# Mutating a nanobody against a VapC ribonuclease

The starting design is a nanobody that sits against a largely helical face of its target, a bacterial PIN domain ribonuclease of the VapC toxin family. All structures and outcomes here come from a prediction model and its rating of the interface, not from experiment.

Target: MRYLLDTDTCIYLIKKQSPEIIEHFKSHKISAVAVSIISYFELEYGVRNSDSVRQNKAALNKFIDSIHLIGMDRLAADSSALIRAELKKKGTSIGPYDTFIAGIALSQNLILVSNNIREFERVEGLKIENWLE

Starting design: QVQLVEYGGGSVQAGGYLRLSCVASGSNIGFYDMGWYRQAPGKERELVASISITGNTKYADSVKGRFTISRDNAKNTVYLQMNSLKPEDTAVYYCAAEDLLDPGLLYWGQGTQVTVSS

Modelled complex:
């Protein structure tokens, strides 16, 4: 397991909105890619808040059931707390869900896949790839 | 797009065996749920066996215990081992693939004829 997808990257994949992201995703073994429980929460909320709940739920389930889903454990919580505290001291806080995603990635030494480089580059030691480019 | 080519069909006596292969190109089958379907003359195409991306298998009741689906993602190939063949298994067998990113859309091979004589 090598990569952790952020929520927006999952949306690009599920909705097939970027040939570049799809090509990158399919260039790896599917076992090398994971999604966090935090991103699942955000995706599920988006489905429940959508106009086409049944169709969007089916697409989400197919995607999630095929990929590793990483929970929030104590080590991830510790890393997330450290990130939040350090960024608060610098006055450069990021969103709370992004903080949890970054903490999961750091705790398991995963490369975060995100197009939100501006926000995530604030996290010291986080490896980031942008598959849009 | 994934392209699928079936091999290994032929004629065999009842009680015999055959092994079908489905070789994929154009895409990595590691991102696909894979299946074998069959269609006898005058009948609708039916699922015979399926194997998910994560290795979970399902079988039609009529073939349980006799057929085994497997996948070798390194060779981009899916197999159907057919044992204890019966005349009722006579059909064209099709390999099918479903992209995890495009649920409900199946890609098909050209099919291979299996004929089981009494």
């Amino acid at each position: 397991m090598r990569y952790l997808l952020d929520t927006d990257t999952c949306i690009y994949l599920i909705k097939k909105q970027s040939p570049e992201i799809i090509e990158h995703f399919k260039s790896h073994k599917i076992s090398a890619v994971a999604v966090s429980i935090i991103s699942y929460f955000e995706l599920e909320y988006g489905v429940r808040n959508s106009d086409s709940v049944r169709q969007n739920k089916a697409a989400l389930n197919k995607f999630i059931d095929s990929i590793h889903l990483i929970g929030m454990d104590r080590l991830a919580a510790d890393s997330s707390a450290l990130i939040r505290a350090e960024l608060k001291k610098k006055g450069t806080s990021i969103g709370p869900y992004d903080t949890f995603i970054a903490g999961i990635a750091l705790s398991q030494n995963l490369i975060l896949v995100s197009n939100n480089i501006r926000e995530f580059e604030r996290v010291e030691g986080l490896k980031i790839e942008n598959w849009l480019e | 797009q994934v392209q699928l080519v079936e091999y290994g069909g032929g004629s065999v006596q009842a009680g015999g065996y055959l092994r079908l292969s489905c070789v994929a190109s154009g895409s990595n089958i590691g991102f696909y749920d894979m299946g074998w379907y069959r269609q006898a003359p005058g009948k609708e195409r039916e699922l015979v066996a399926s194997i998910s991306i994560t290795g979970n298998t399902k079988y039609a009741d009529s073939v349980k215990g006799r057929f085994t689906i497997s996948r070798d993602n390194a060779k981009n190939t899916v197999y159907l081992q057919m044992n204890s063949l019966k005349p009722e298994d006579t059909a064209v067998y099709y390999c099918a693939a479903e992209d995890l990113l495009d649920p409900g859309l199946l890609y098909w091979g050209q099919g291979t004829q299996v004929t089981v004589s009494s």

Numbering is sequential along each chain and follows no antibody scheme. In the binder's CDR3, L100 and L101 cover a hydrophobic patch around target F25 and F63, while P103 rests on target A59 and K62. Binder F31 in CDR1 and I53 in CDR2 both meet target I30. The binder's acidic residues form salt bridges to target lysines: D33 and E98 to K62, D99 to K26, and D102 to K16. Each step is compared with the baseline, the best design so far.

1. F31Q replaces the CDR1 ring that lies against target F25, K26 and I30. The mutation is strongly disfavored by the calculation. The binder is no longer placed reliably, probably because a flexible amide cannot reproduce the ring's broad nonpolar contact.

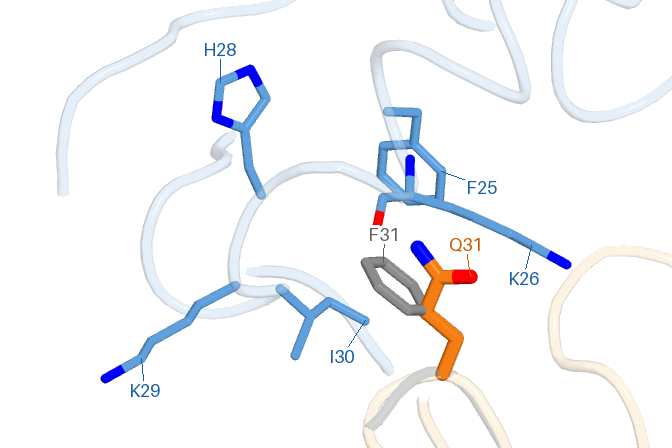
F31Q overlaid on the baseline pose near target F25, K26 and I30, with the old side chain gray, the new one orange and target residues blue. Throughout, dashed lines are the polar contacts of just the one model drawn; the discussion ignores those that don't recur across predictions.

2. L100M changes a CDR3 leucine that touches target F25, F63 and S66. The variant is superior by the score and becomes the baseline. Methionine keeps those contacts and adds target I30, suggesting that its longer, unbranched chain fills the patch more completely.

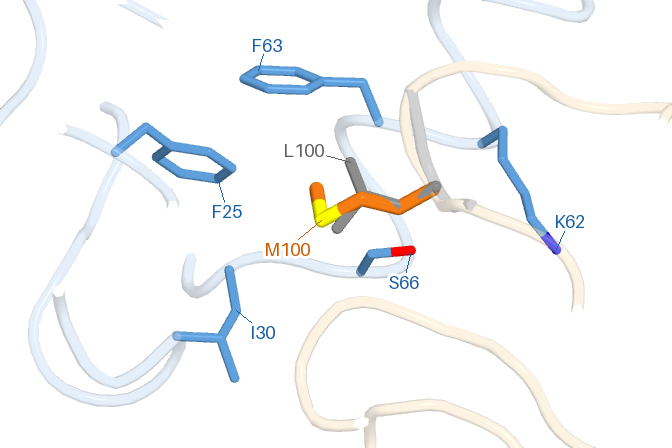
L100M among target F25, I30, F63 and S66.

3. E98F removes a CDR3 glutamate that leans on target K62 and pairs with its charge. The result is far inferior by the score, with no dependable pose. Phenylalanine cannot form the salt bridge, and its bulk may also disturb the loop.

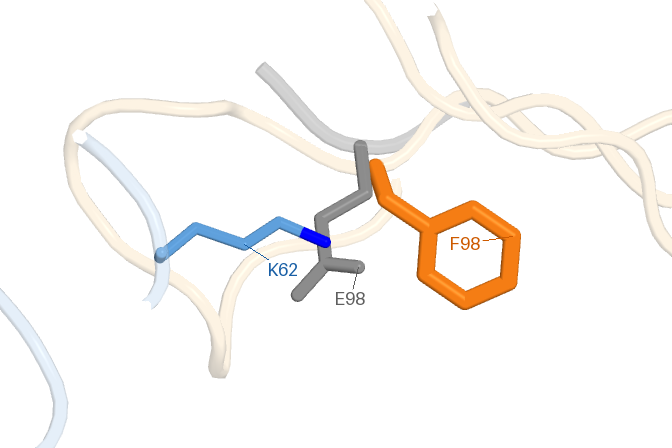
E98F overlaid on the baseline pose beside target K62.

4. D33E lengthens the CDR1 acid that also pairs with target K62. It is disfavored by the calculation. The salt bridge survives, so the contacts do not explain the loss, although the longer chain may fit less comfortably.

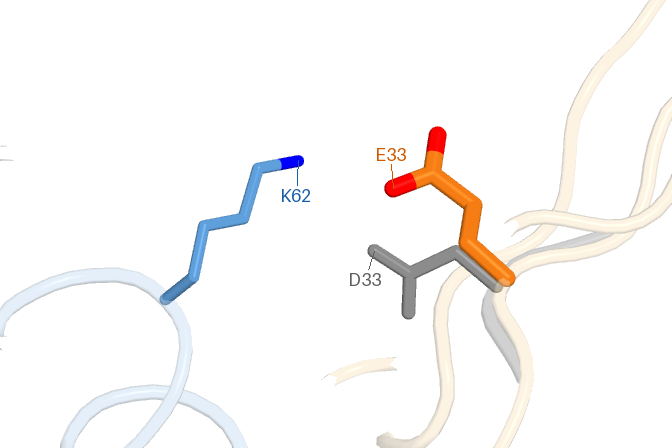
D33E beside target K62.

5. G30E+S52T alters a CDR1 glycine that grazes target I30 and a CDR2 serine with no consistent target contact. The pair is favored by the calculation, and both mutations join L100M in the baseline. Binder E30 lies against target K29 and I30 and hydrogen bonds to the latter's backbone. Binder T52 still lacks a regular partner, but neighboring I53 gains contact with target S66. The glutamate offers a plausible explanation, though neither mutation is tested alone.

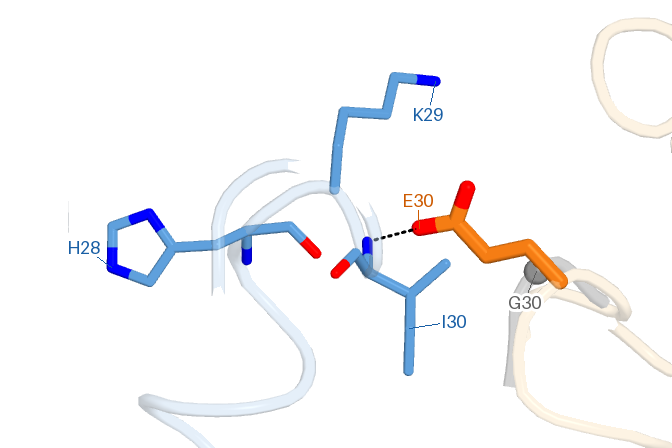
G30E near target H28, K29 and I30.

6. F31Y+D33T changes both the ring against target F25, K26 and I30 and an acid paired with target K62. This design is far inferior by the score. Tyrosine hydrogen bonds to the backbone of target K26 and H28 but leaves F25, and threonine only brushes K62. Binder E30 also loses target K29. The new hydrogen bonds apparently cannot repay the lost packing and salt bridge.

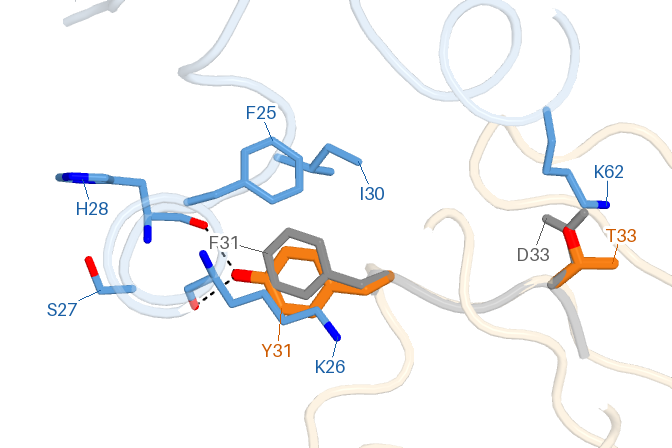
F31Y+D33T with target F25, K26, H28, I30 and K62.

7. M100I replaces the methionine spanning target F25, I30, F63 and S66. It is heavily disfavored by the calculation. Isoleucine retains only F25 and S66 of that group. Both residues are hydrophobic, so the likely cause is the shorter reach of a chain that branches near the backbone.

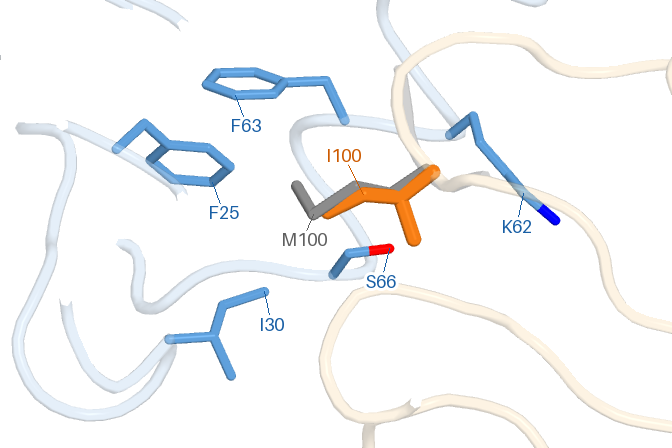
M100I among target F25, I30, F63 and S66.

8. E30L+D102K exchanges the glutamate on target K29 and I30 and the CDR3 aspartate paired with target K16. By the score, the variant is far inferior, and no reliable pose emerges. Leucine has no side-chain hydrogen bond to offer, while lysine would face a like charge. Either could be responsible.

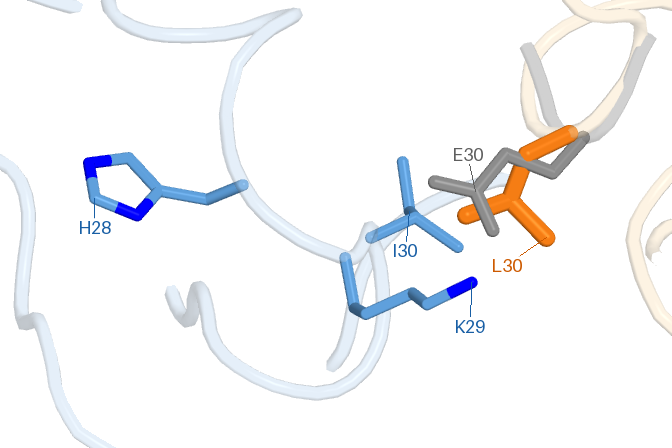
E30L overlaid on the baseline pose near target H28, K29 and I30.

9. L101D changes the CDR3 leucine that nestles among target L13, I22, F25 and F63 while its backbone hydrogen bonds to K16. The mutation is strongly disfavored by the calculation, which leaves the binder's placement uncertain. Burying a carboxylate among nonpolar groups probably costs too much in lost hydration.

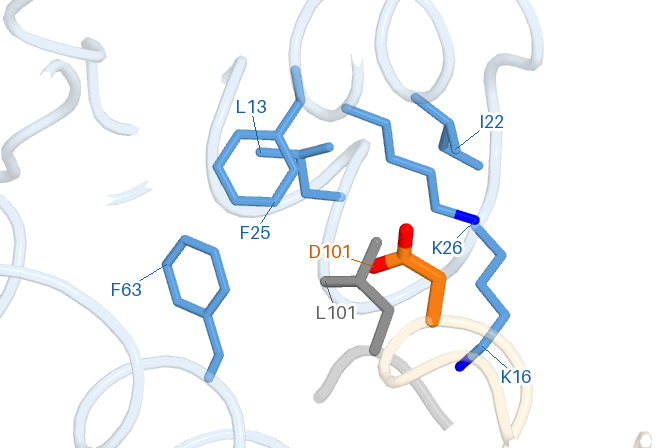
L101D with target L13, K16, I22, F25 and F63.

10. F31I puts an aliphatic chain in place of the ring on target F25, K26 and I30. It is far inferior by the score and yields no convincing pose. Hydrophobicity alone seems insufficient here, and the ring's size and flatness probably matter too.

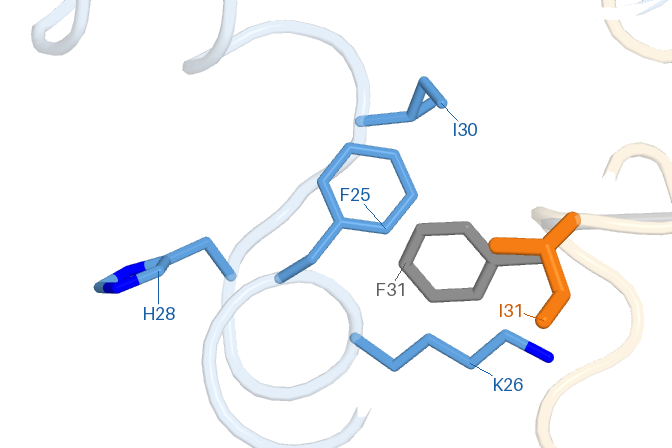
F31I overlaid on the baseline pose near target F25, K26 and I30.

11. E30G+M100I removes the glutamate on target K29 and I30 and the methionine on target F25, I30, F63 and S66. The combination is strongly disfavored by the calculation. Glycine scarcely reaches target I30, and isoleucine again keeps only F25 and S66. Since M100I alone causes a large loss, this step says little about the glycine.

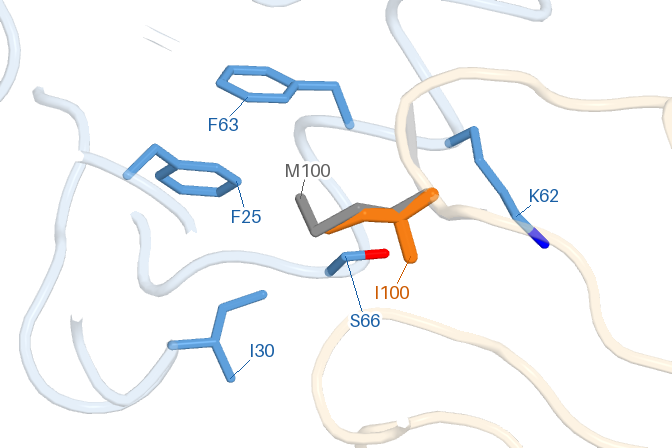
M100I, one mutation of the pair, near target F25, I30, F63 and S66.

12. E30R+I53Q reverses the charge next to target K29 and I30 and replaces the CDR2 isoleucine touching target S66. The design is far inferior by the score and cannot be placed with confidence. Repulsion from target K29, lost nonpolar contact in CDR2, or both may account for this.

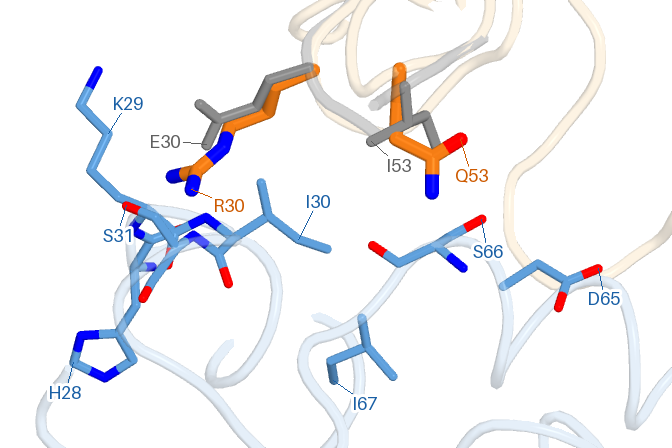
E30R+I53Q overlaid on the baseline pose near target K29, I30 and S66.

13. L101G deletes the side chain lodged among target L13, I22, F25 and F63. It is heavily disfavored by the calculation, and the pose becomes unreliable. Unlike step 9, this adds no charge, suggesting that the leucine's packing itself is needed, though glycine may also loosen the loop.

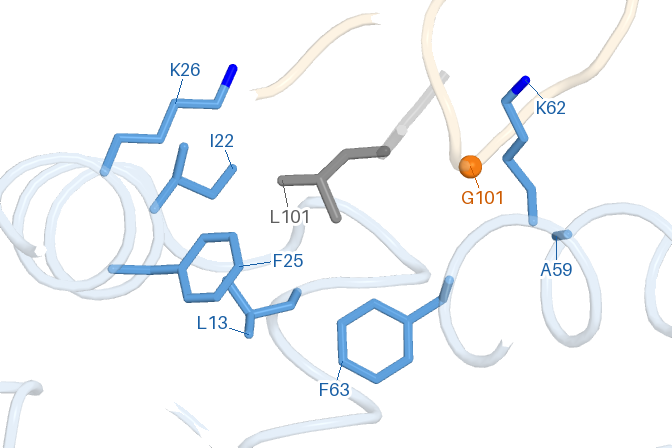
L101G overlaid on the baseline pose among target L13, I22, F25 and F63.

14. P103W replaces the CDR3 proline resting on target A59 and K62. The result is far inferior by the score. Tryptophan keeps both contacts and adds target Q55 and A58, but binder L101 loses target F25. Extra bulk or the loss of proline's rigidity may shift the loop, trading central contact for peripheral contact.

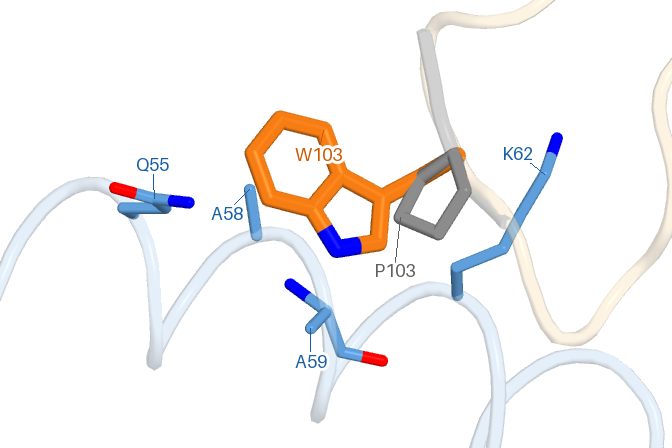
P103W along target Q55, A58, A59 and K62.

15. E30S+F31S shortens adjacent CDR1 residues that together cover target F25, K26, K29 and I30. The pair is strongly disfavored by the calculation, with no trustworthy pose. Given steps 1 and 10, losing the ring may be enough to explain this.

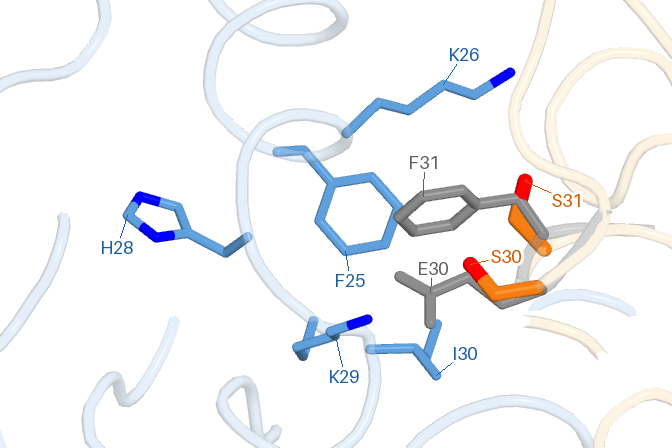
E30S+F31S overlaid on the baseline pose near target F25, K26, K29 and I30.

16. E30P+I53T changes the glutamate on target K29 and I30 and the isoleucine on target S66. The variant is inferior by the score. Proline only grazes target I30, while the new threonine hydrogen bonds to the backbone of S66. Elsewhere, binder N28 meets target K26, binder D33 hydrogen bonds to target S66, and binder T52 bonds to the backbone of target D65. These gains apparently fall short of what is lost.

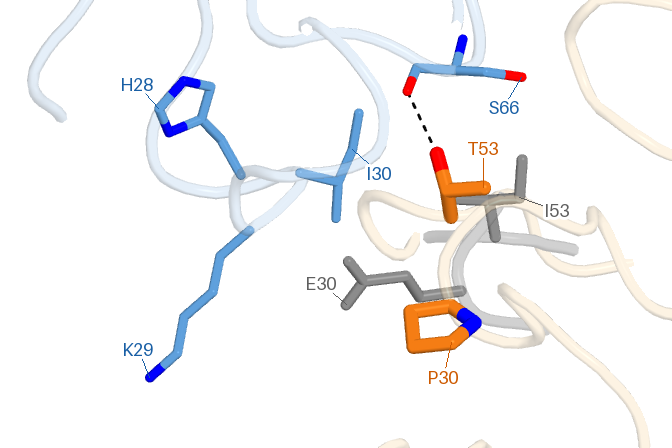
E30P+I53T with target K29, I30 and S66.

17. F31R+D102S replaces the ring on target F25, K26 and I30 and the acid paired with target K16. It is far inferior by the score, and the binder has no well-defined placement. Arginine would bring positive charge near target K26 and serine cannot form a salt bridge, but their effects are not separated.

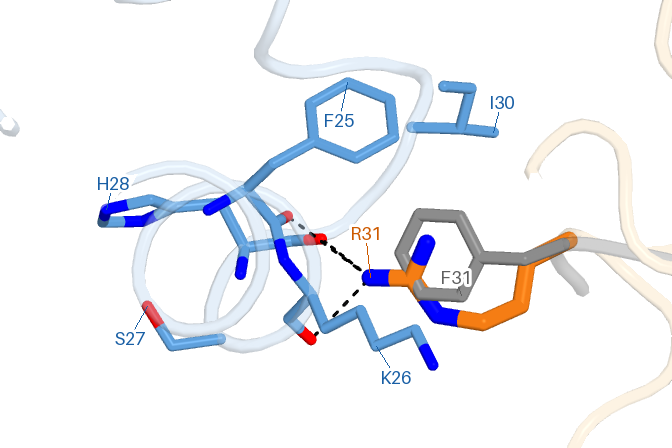
F31R near target F25, K26 and I30.

18. T54R changes a CDR2 threonine that makes only glancing contact with target D65. It is favored by the calculation and enters the baseline. Arginine lies against target S66 and hydrogen bonds to the backbone of I67, in the loop just past the helix. Its length probably reaches a partner that threonine cannot.

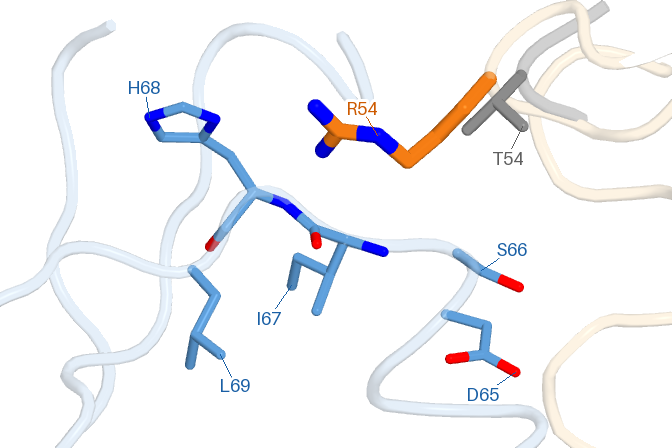
T54R near target D65, S66, I67 and H68.

The best design carries G30E+S52T+T54R+L100M. It is far superior to the starting design by the score, although its interface is predicted with only moderate confidence.

Final design: QVQLVEYGGGSVQAGGYLRLSCVASGSNIEFYDMGWYRQAPGKERELVASITIRGNTKYADSVKGRFTISRDNAKNTVYLQMNSLKPEDTAVYYCAAEDMLDPGLLYWGQGTQVTVSS

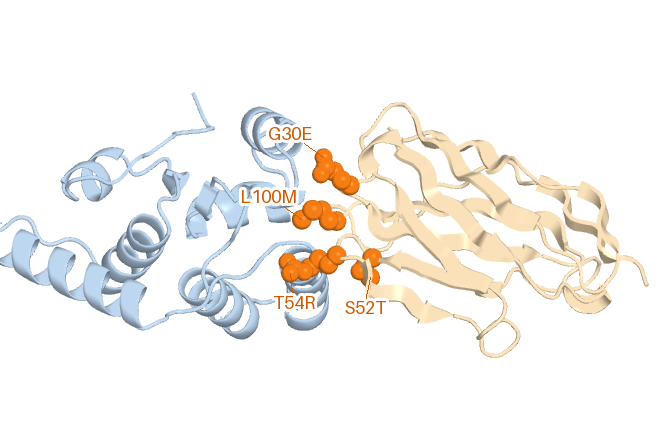
The final complex, with the target pale blue, the binder pale orange and the side chains that differ from the start as orange spheres.

The predictions favor a binder that closely fits the nonpolar surface around target F25, I30 and F63. That means phenylalanine at binder position 31, a long, unbranched methionine at 100 and leucine at 101, with a compact proline at 103. Around this core, the favored designs keep binder D33, E98, D99 and D102 opposite the target's lysines, although D99 is never varied and D102 changes only alongside other mutations.

At the rim, the predictions favor long polar side chains that reach the target's backbone: binder R54, and E30 as introduced together with T52. They argue against shrinking the core residues or making them polar, branching near the backbone at binder position 100, placing a bulky ring at 103, and giving up salt bridges. Added contacts at the edge appear to help only while the existing ones stay in place.